Target, a STAS domain-containing protein from Armatimonadota (possibly just one domain of it): MYLLSLHEDRSLIEASLGGRVTADEVSVLLDEIDEIVDQFESQGFSLLIDHSLAKTMDQHARAQLADLKDACLSRGAMKIVTVVASDEEVARNVNERFHWAMEGREQYVLDSSRIEWPATKVARTSLAA

Starting binder, a 119-residue nanobody (VHH): QVQLVESGGGLVQPGGSLRLSCAASGSISSIFLMGWYRQAPGEQRESVASMTDDGTTNYADSVKGRFTISRDNAKNTVALQMNSLKPEDTAVYYCHAVLRDGRIFDPYWGQGTQVTVSS

Co-folded model of the target and the binder:
């Protein structure tokens, strides 16, 4: 199961994943994010993915999540913050995706409460249009 | 205000050895992970080796058995012993560190040091 929220004041998309996370659910999540990103057009956005409370996430779901992050980065994500459950997950993700972490485009945390989000660079586009 | 300073790069013949070193300095809270990545001309950057503060290591398959990472937590240093060097190991090697500040992990990197393996 997942919950998706848009925080327009920071151009932030928040996705919370819980329970048994499947590759199909992550695929559906990407489709919904793509629709939201279309509303941002050329301006940047940020993504918060919290799966720290997920009960299970198998290898296929993790691979699909990596594909989701790659897609969002190619669509203009300025920063992706992923909330994970353990230090071991932090180390694994940093090793697997180091080039994005090195670029400041991905960050792994145990708690999102103190994250500083990038400011958007361009005057906002009306979302009602 | 964290600085990573690499040393030990250079020119070496195939089959030779080099030892890279990196020191972290500045306002350092805690270093969760130190390691090395490399980038050859026209290639994507790749992770080479890393070590967490509890001693868990990770190596790229292409360097297993030839490279050894070591770390001195008291001095905030990491080293990479590179043996049996091959021309495909030619790259700029970057030190990186991930600092822990509570529940947040922040990456840093050095300026890089050139390693050239050529006959």
């Amino acid at each position: 199961m997942y919950l998706l929220s848009l925080h327009e004041d920071r151009s932030l998309i928040e996705a919370s994943l819980g329970g048994r996370v499947t590759a199909d659910e992550v695929s559906v999540l990407l489709d919904e994010i793509d629709e939201i990103v279309d509303q941002f057009e050329s301006q940047g956005f940020s993504l918060l993915i919290d799966h720290s409370l997920a009960k299970t996430m198998d290898q296929h779901a993790r691979a699909q999540l990596a594909d989701l992050k790659d897609a969002c980065l190619s669509r203009g994500a300025m920063k992706i913050v992923t909330v994970v459950a353990s230090d071991e997950e932090v180390a694994r993700n940093v090793n697997e995706r180091f080039h994005w972490a090195m670029e400041g485009r991905e960050q792994y945390v145990l708690d999102s409460s103190r994250i500083e989000w990038p400011a958007t660079k361009v005057a906002r586009t009306s979302l009602a249009a | 205000q964290v600085q990573l300073v690499e040393s030990g790069g250079g020119l070496v013949q195939p089959g030779g050895s080099l030892r890279l070193s990196c020191a972290a300095s500045g306002s350092i809270s805690s270093i969760f992970l130190m390691g090395w990545y490399r980038q050859a001309p026209g290639e994507q950057r790749e992770s080479v080796a890393s070590m967490t503060d509890d001693g868990t290591t990770n190596y790229a398959d292409s360097v297993k058995g030839r490279f050894t990472i070591s770390r001195d937590n008291a001095k905030n240093t990491v080293a990479l012993q590179m043996n049996s060097l091959k021309p495909e190991d030619t790259a700029v090697y970057y030190c990186h560190a991930v600092l822990r500040d509570g529940r947040i992990f922040d990456p840093y990197w050095g300026q890089g040091t050139q390693v050239t393996v050529s006959s």

The site is a helical stretch of the target from Asp87 to Met102, plus a strand at Gln107 to Val109 and the loop after it, which includes Leu110, Asp111 and Arg114. Numbering runs sequentially along each chain, so nanobody positions don't follow an antibody scheme. All structures here are computed, and each effect comes from comparing predictions, with nothing measured.

At the start, the binder's CDR3 lies along the target's strand and loop, while framework residues Tyr37, Arg45, Ser47 and Trp109 cover the target's Phe98/Met102 patch. CDR1 and CDR2 meet the helical stretch. Each design is built on the best one so far, which I'll call the current lead.

## Design 1: Asn58→Thr

Asn58→Thr is likely a wash. Binder position 58 is in CDR2, at the rim of the interface, where Asn only grazes the target's Asn95. Thr does the same. Trading one small polar side chain for another seems to matter little with so little contact at stake, and the starting nanobody remains the current lead.

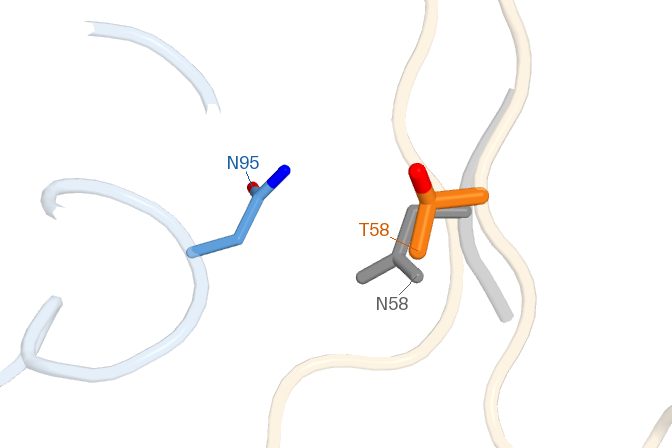
Asn58→Thr beside the target's Asn95, with the old side chain in gray, the new one in orange and target residues in blue. The close-ups each come from a single predicted structure, whose polar contacts are dashed; the text goes by what most predictions agree on, which may be fewer bonds.

## Design 2: Phe105→Tyr

Judged against the current lead, Phe105→Tyr is predicted to bind much more weakly. The binder's Phe105, in CDR3, rests against the target's Val90 and Leu110, and its backbone hydrogen bonds to Gln107. With Tyr, the complex can't be modelled with confidence. The only addition is a hydroxyl, so my inference is that this hydrophobic spot lacks either room or a polar partner for it. Phe stays.

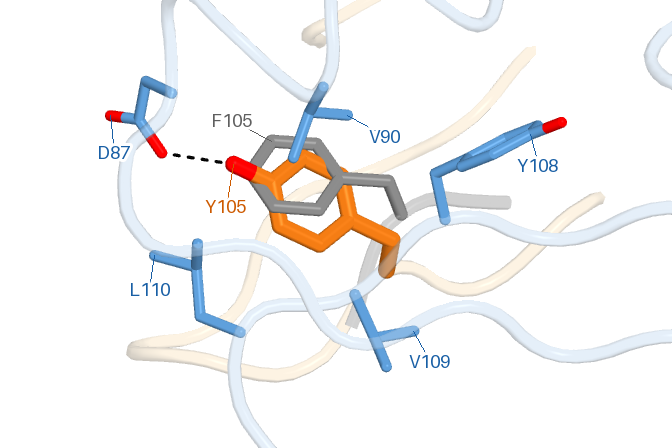
Phe105→Tyr among the target's Asp87, Val90, Tyr108, Val109 and Leu110.

## Design 3: Arg100→Trp

Honestly, the Arg100→Trp mutant looks like a big step backward in the prediction. Arg100 in the binder's CDR3 forms a salt bridge with the target's Asp87, and the mutant has no reliable docked arrangement. Trp is large too, but it has no positive charge to offer a carboxylate. Losing that pairing is the plausible cause, so Arg is kept.

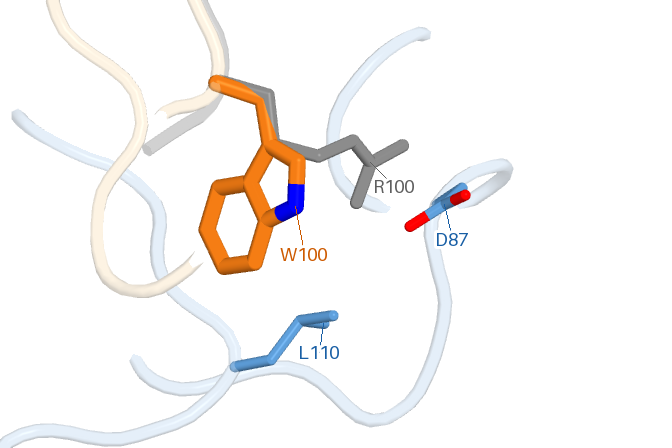
Arg100→Trp laid onto the earlier design's pose, near the target's Asp87 and Leu110.

## Design 4: Arg100→Pro

Arg100→Pro is likely a major setback. Again the binder gives up the side chain that pairs with the target's Asp87, and again no convincing complex emerges. Pro also restricts the backbone and could distort CDR3, but the missing charge is what it shares with Trp. The current lead is unchanged.

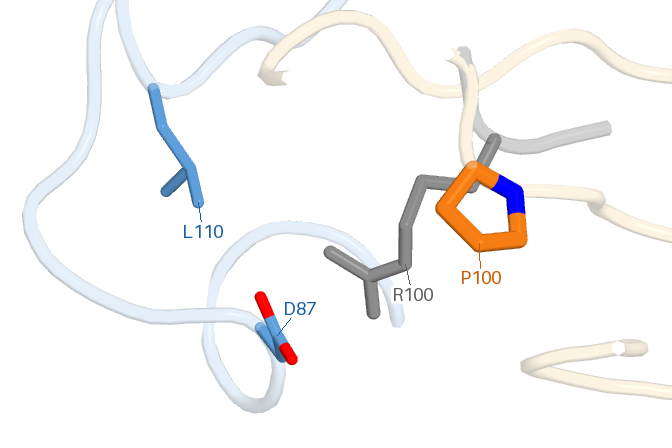
Arg100→Pro with the target's Asp87 and Leu110.

## Design 5: Phe32→Trp

Set against the current lead, Phe32→Trp sharply reduces predicted binding. The binder's Phe32, in CDR1, lies on the target helix across Asp87, Val90 and Ala91. The Trp version can't be placed with any certainty, so there are no new contacts to inspect. A single ring may already fill the available space, leaving none for the larger indole. Phe32 is retained.

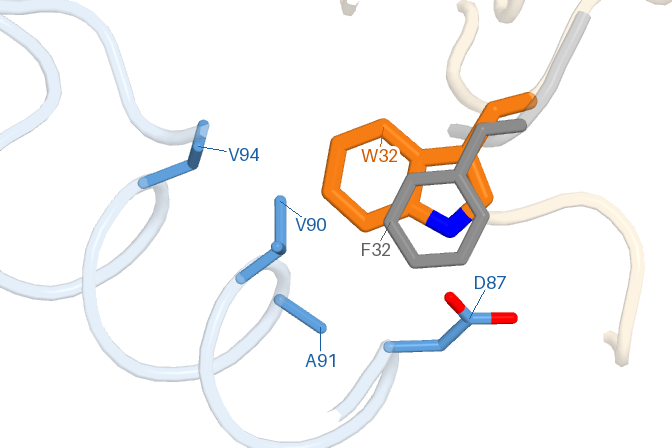
Phe32→Trp against the target's Asp87, Val90, Ala91 and Val94.

## Design 6: Asn58→Ile

The Asn58→Ile mutant looks like a step backward in the modelling. The binder's Asn58 has only a glancing contact with the target's Asn95, yet Ile leaves the binding mode uncertain. The contacts don't really explain that. Thr is also β-branched and was tolerated, so a wholly nonpolar group at this edge may be the problem. The mutation is dropped.

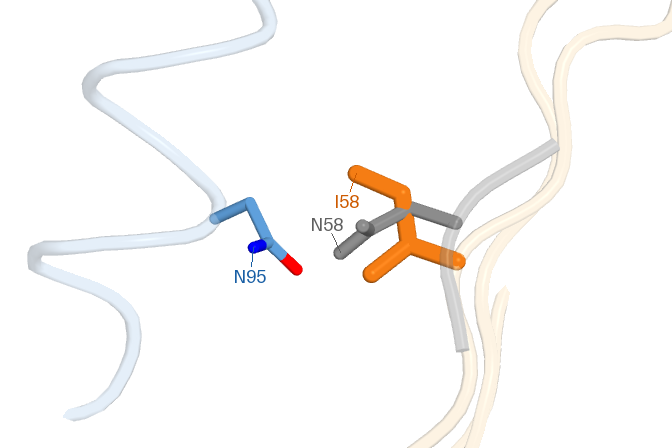
Asn58→Ile next to the target's Asn95.

## Design 7: Arg103→Asp

Arg103→Asp is likely an improvement. Arg103 in the binder's CDR3 makes a backbone-to-backbone hydrogen bond with the target's Leu110, adds another hydrogen bond to that residue's backbone, and sits against Leu110 and Asp111. Asp keeps the main-chain pairing and the packing, but loses the extra bond and puts a negative charge near Asp111.

Locally that sounds unfavorable, but look along the loop: the binder's Asp101 now makes a salt bridge and a backbone hydrogen bond with the target's Arg114. I suspect that a more acidic CDR3 settles more easily beside Arg114, and that this outweighs the local repulsion. This design becomes the current lead.

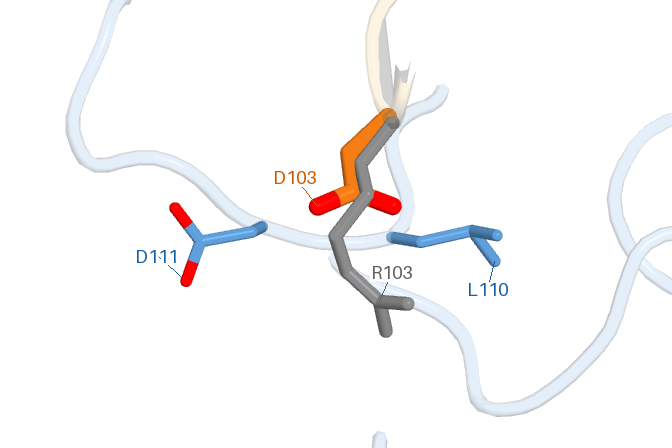
Arg103→Asp alongside the target's Leu110 and Asp111.

## Design 8: Asn58→Thr with Asp103 in place

Compared with the current lead, Asn58→Thr brings no real change in predicted binding. The binder's Asn58 just brushes the target's Asn95, and this time Thr has no consistent contact at all. That faint touch apparently contributes little. The current lead carries on with Asn58.

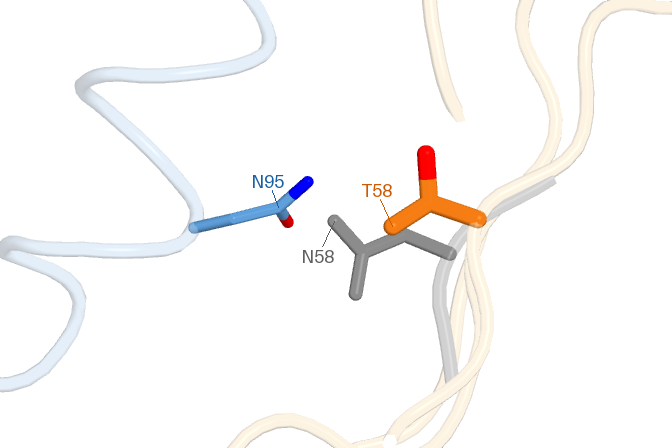
Asn58→Thr in the Asp103 background, with the target's Asn95.

## Design 9: Arg100→Ser

Frankly, the Arg100→Ser mutant looks far worse in the prediction. Ser is too short and has no charge to replace the binder's salt bridge to the target's Asp87, and no dependable complex is found. This is informative because Ser has neither the bulk of Trp nor the rigidity of Pro. All three fare similarly, which points to the loss of Arg itself, probably its charge and reach. Arg100 stays.

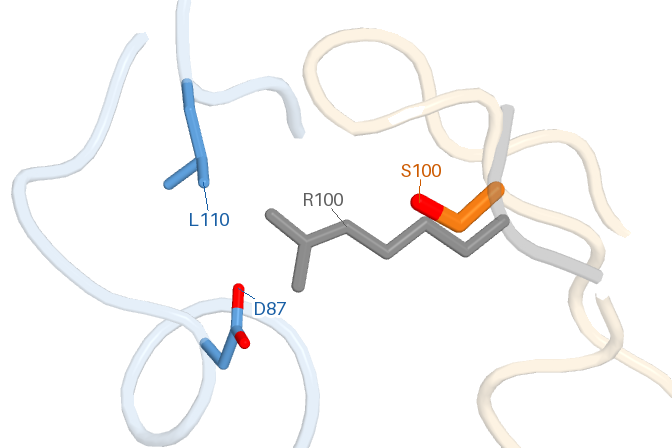
Arg100→Ser near the target's Asp87 and Leu110.

## Design 10: Ser50→Trp

Ser50→Trp is likely a gain. The binder's Ser50, in CDR2, hydrogen bonds to the target's Asn95. Trp gives up that bond and instead lies against both Ala91 and Asn95. Elsewhere, the binder's Arg45 loses a salt bridge to the target's Glu103.

Ala's tiny side chain leaves an open surface on a helix, and covering it with a broad ring seems to be worth more than the polar contacts lost. Unlike at position 32, Trp here replaces a small residue and presumably has space to fill. The current lead now carries Ser50→Trp/Arg103→Asp.

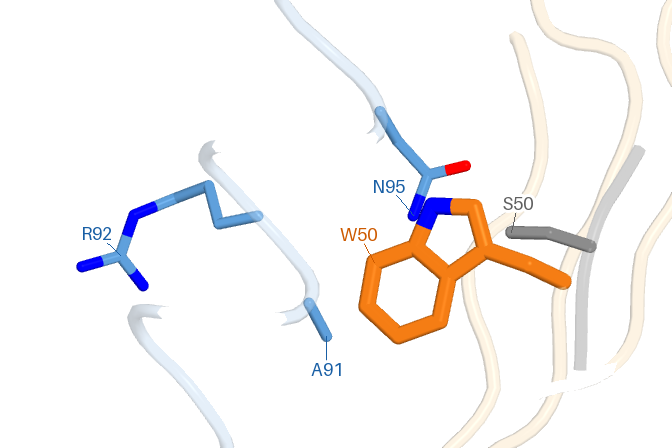
Ser50→Trp by the target's Ala91, Arg92 and Asn95.

## Design 11: Leu33→Phe

Judged against the current lead, Leu33→Phe is expected to weaken binding greatly. The binder's Leu33, in CDR1, contacts the target's Ala91, whereas Phe shifts over to Val94. The binder's Trp50 also comes off Ala91, though it picks up a hydrogen bond to Asn95, and Phe105 regains its backbone bond to Gln107.

Those hydrogen bonds don't rescue the design. My reading is that the larger ring disturbs the way Leu33 and Trp50 jointly cover Ala91. Leu is kept.

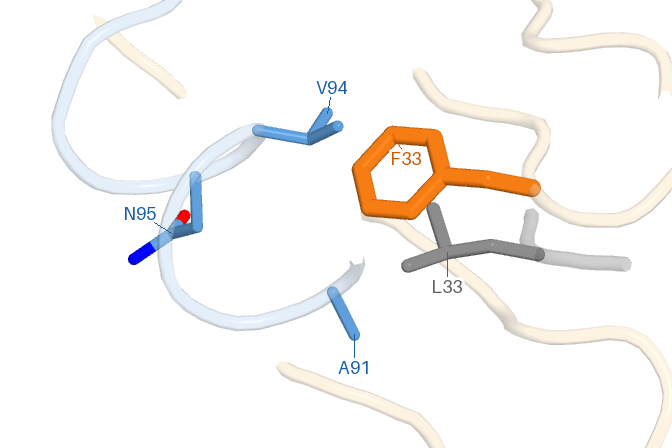
Leu33→Phe with the target's Ala91, Val94 and Asn95.

## Design 12: Asp101→Pro

In the modelling, the Asp101→Pro mutant looks like a large step backward. Asp101 in the binder's CDR3 holds the target's Arg114 through a salt bridge and a backbone hydrogen bond, and with Pro there is no trustworthy pose. Pro removes the charge, lacks a backbone NH and constrains the loop. Any of these could be responsible, and this one mutation can't separate them. Asp101 remains.

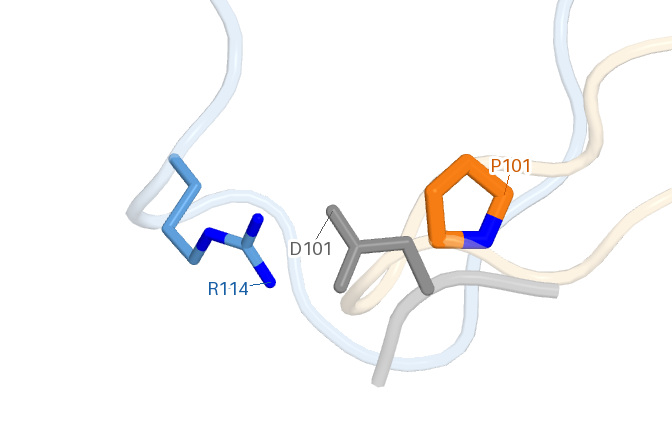
Asp101→Pro laid onto the earlier design's pose, beside the target's Arg114.

## Design 13: Thr56→Arg

Thr56→Arg is likely an improvement. The binder's Thr56, in CDR2, has no lasting contact with the target, but Arg is long enough to form a salt bridge with Asp87. The binder's Phe105 also comes to rest against Asp87. In exchange, Asp101 loses its backbone hydrogen bond to the target's Arg114, and the binder's Ile104 loses contact with Ile115.

The gain plausibly comes from putting an unused position to work on an acidic part of the helix, where Asp87 sits next to Glu88. Arg56 joins Trp50 and Asp103 in the current lead.

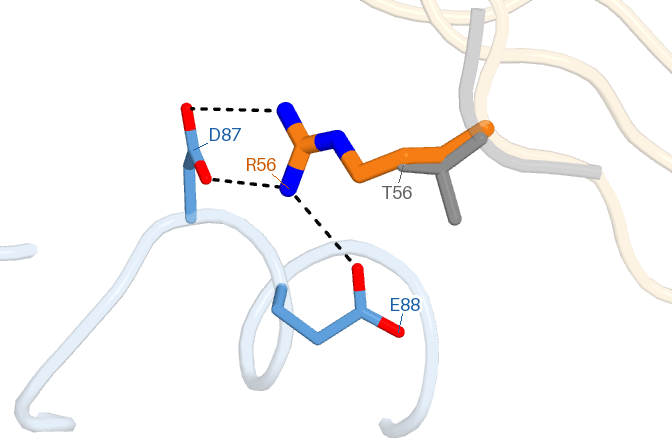
Thr56→Arg with the target's Asp87 and Glu88.

## Design 14: Asp106→Arg

Relative to the current lead, Asp106→Arg leaves predicted binding about the same. Asp106 in the binder's CDR3 began with a hydrogen bond to the target's Gln107, but by now it only skims that residue. Arg finds no stable partner, although the binder's Ile104 gains contact with the target's Arg114. Since even a charge reversal hardly registers, this side chain probably contributes little here. The mutation isn't carried forward.

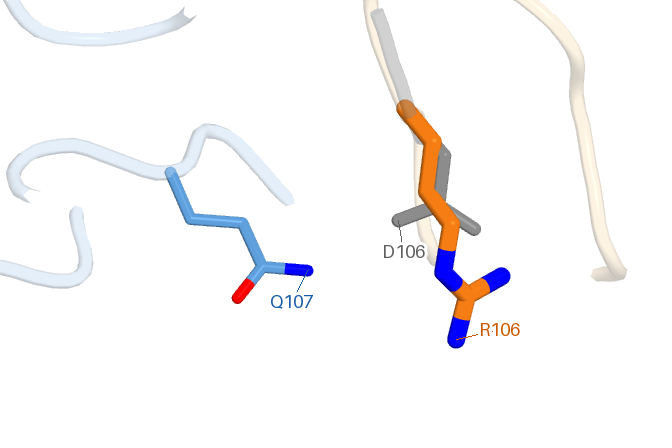
Asp106→Arg near the target's Gln107.

## Design 15: Asn58→Thr with Trp50, Arg56 and Asp103 in place

This time, the Asn58→Thr mutant looks like a step backward in the prediction. Neither Asn nor Thr at binder position 58 touches the target consistently. The mutant even recovers backbone hydrogen bonds from the binder's Asp101 to the target's Arg114 and from Phe105 to Gln107, so the contacts don't account for the drop.

An indirect effect on nearby Trp50 or Arg56 is possible, but that is a guess. A mutation that looks neutral in one background needn't stay neutral in another. Asn58 is retained.

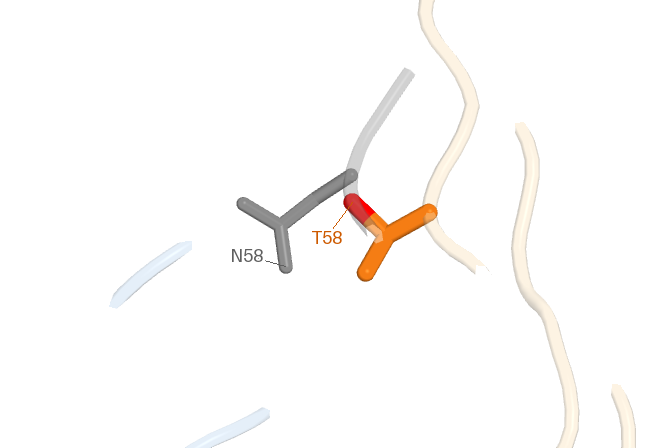
Asn58→Thr, with no target residue close enough to be drawn.

## The final design and what the target wants

The best overall is design 13, Ser50→Trp/Thr56→Arg/Arg103→Asp: QVQLVESGGGLVQPGGSLRLSCAASGSISSIFLMGWYRQAPGEQRESVAWMTDDGRTNYADSVKGRFTISRDNAKNTVALQMNSLKPEDTAVYYCHAVLRDGDIFDPYWGQGTQVTVSS

It is predicted to bind far better than the starting nanobody, though confidence in its modelled interface is only moderate.

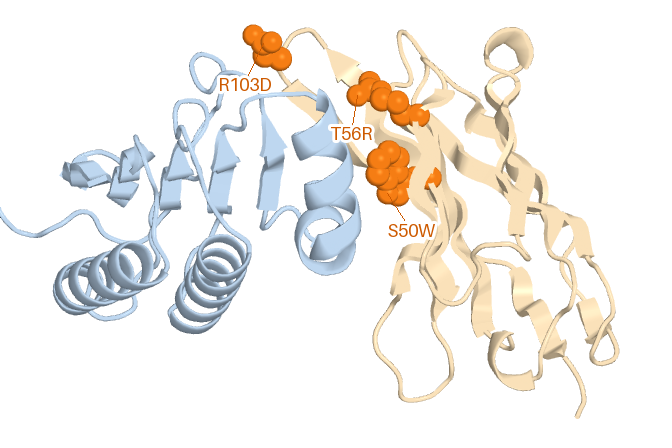
The whole final complex, with the target in pale blue, the binder in pale orange and the side chains that differ from the start as orange spheres.

The predictions favor long, positive side chains at binder positions 56 and 100, both paired with the target's Asp87. At the other end of the site they favor acidic CDR3 residues: Asp101 pairs with the target's Arg114, while Asp103 holds Leu110 through its backbone.

Between these charges, they favor closely fitted hydrophobic groups. The binder's Phe32, Leu33 and Trp50 cover the target's Ala91, and Phe105 sits on Val90 and Leu110. Framework residues Tyr37, Arg45 and Trp109 still cover the target's Phe98/Met102 patch, but they were never mutated, so their importance is untested.

On this evidence, avoid removing the binder's Arg100, putting Pro at 101, enlarging 32 or 33, or adding a hydroxyl at 105. Position 106 appears tolerant, and neither replacement at 58 beats Asn. Extra bulk is favored where a small residue leaves room or a partner lies just out of reach, and disfavored where the existing side chain already seems to fit.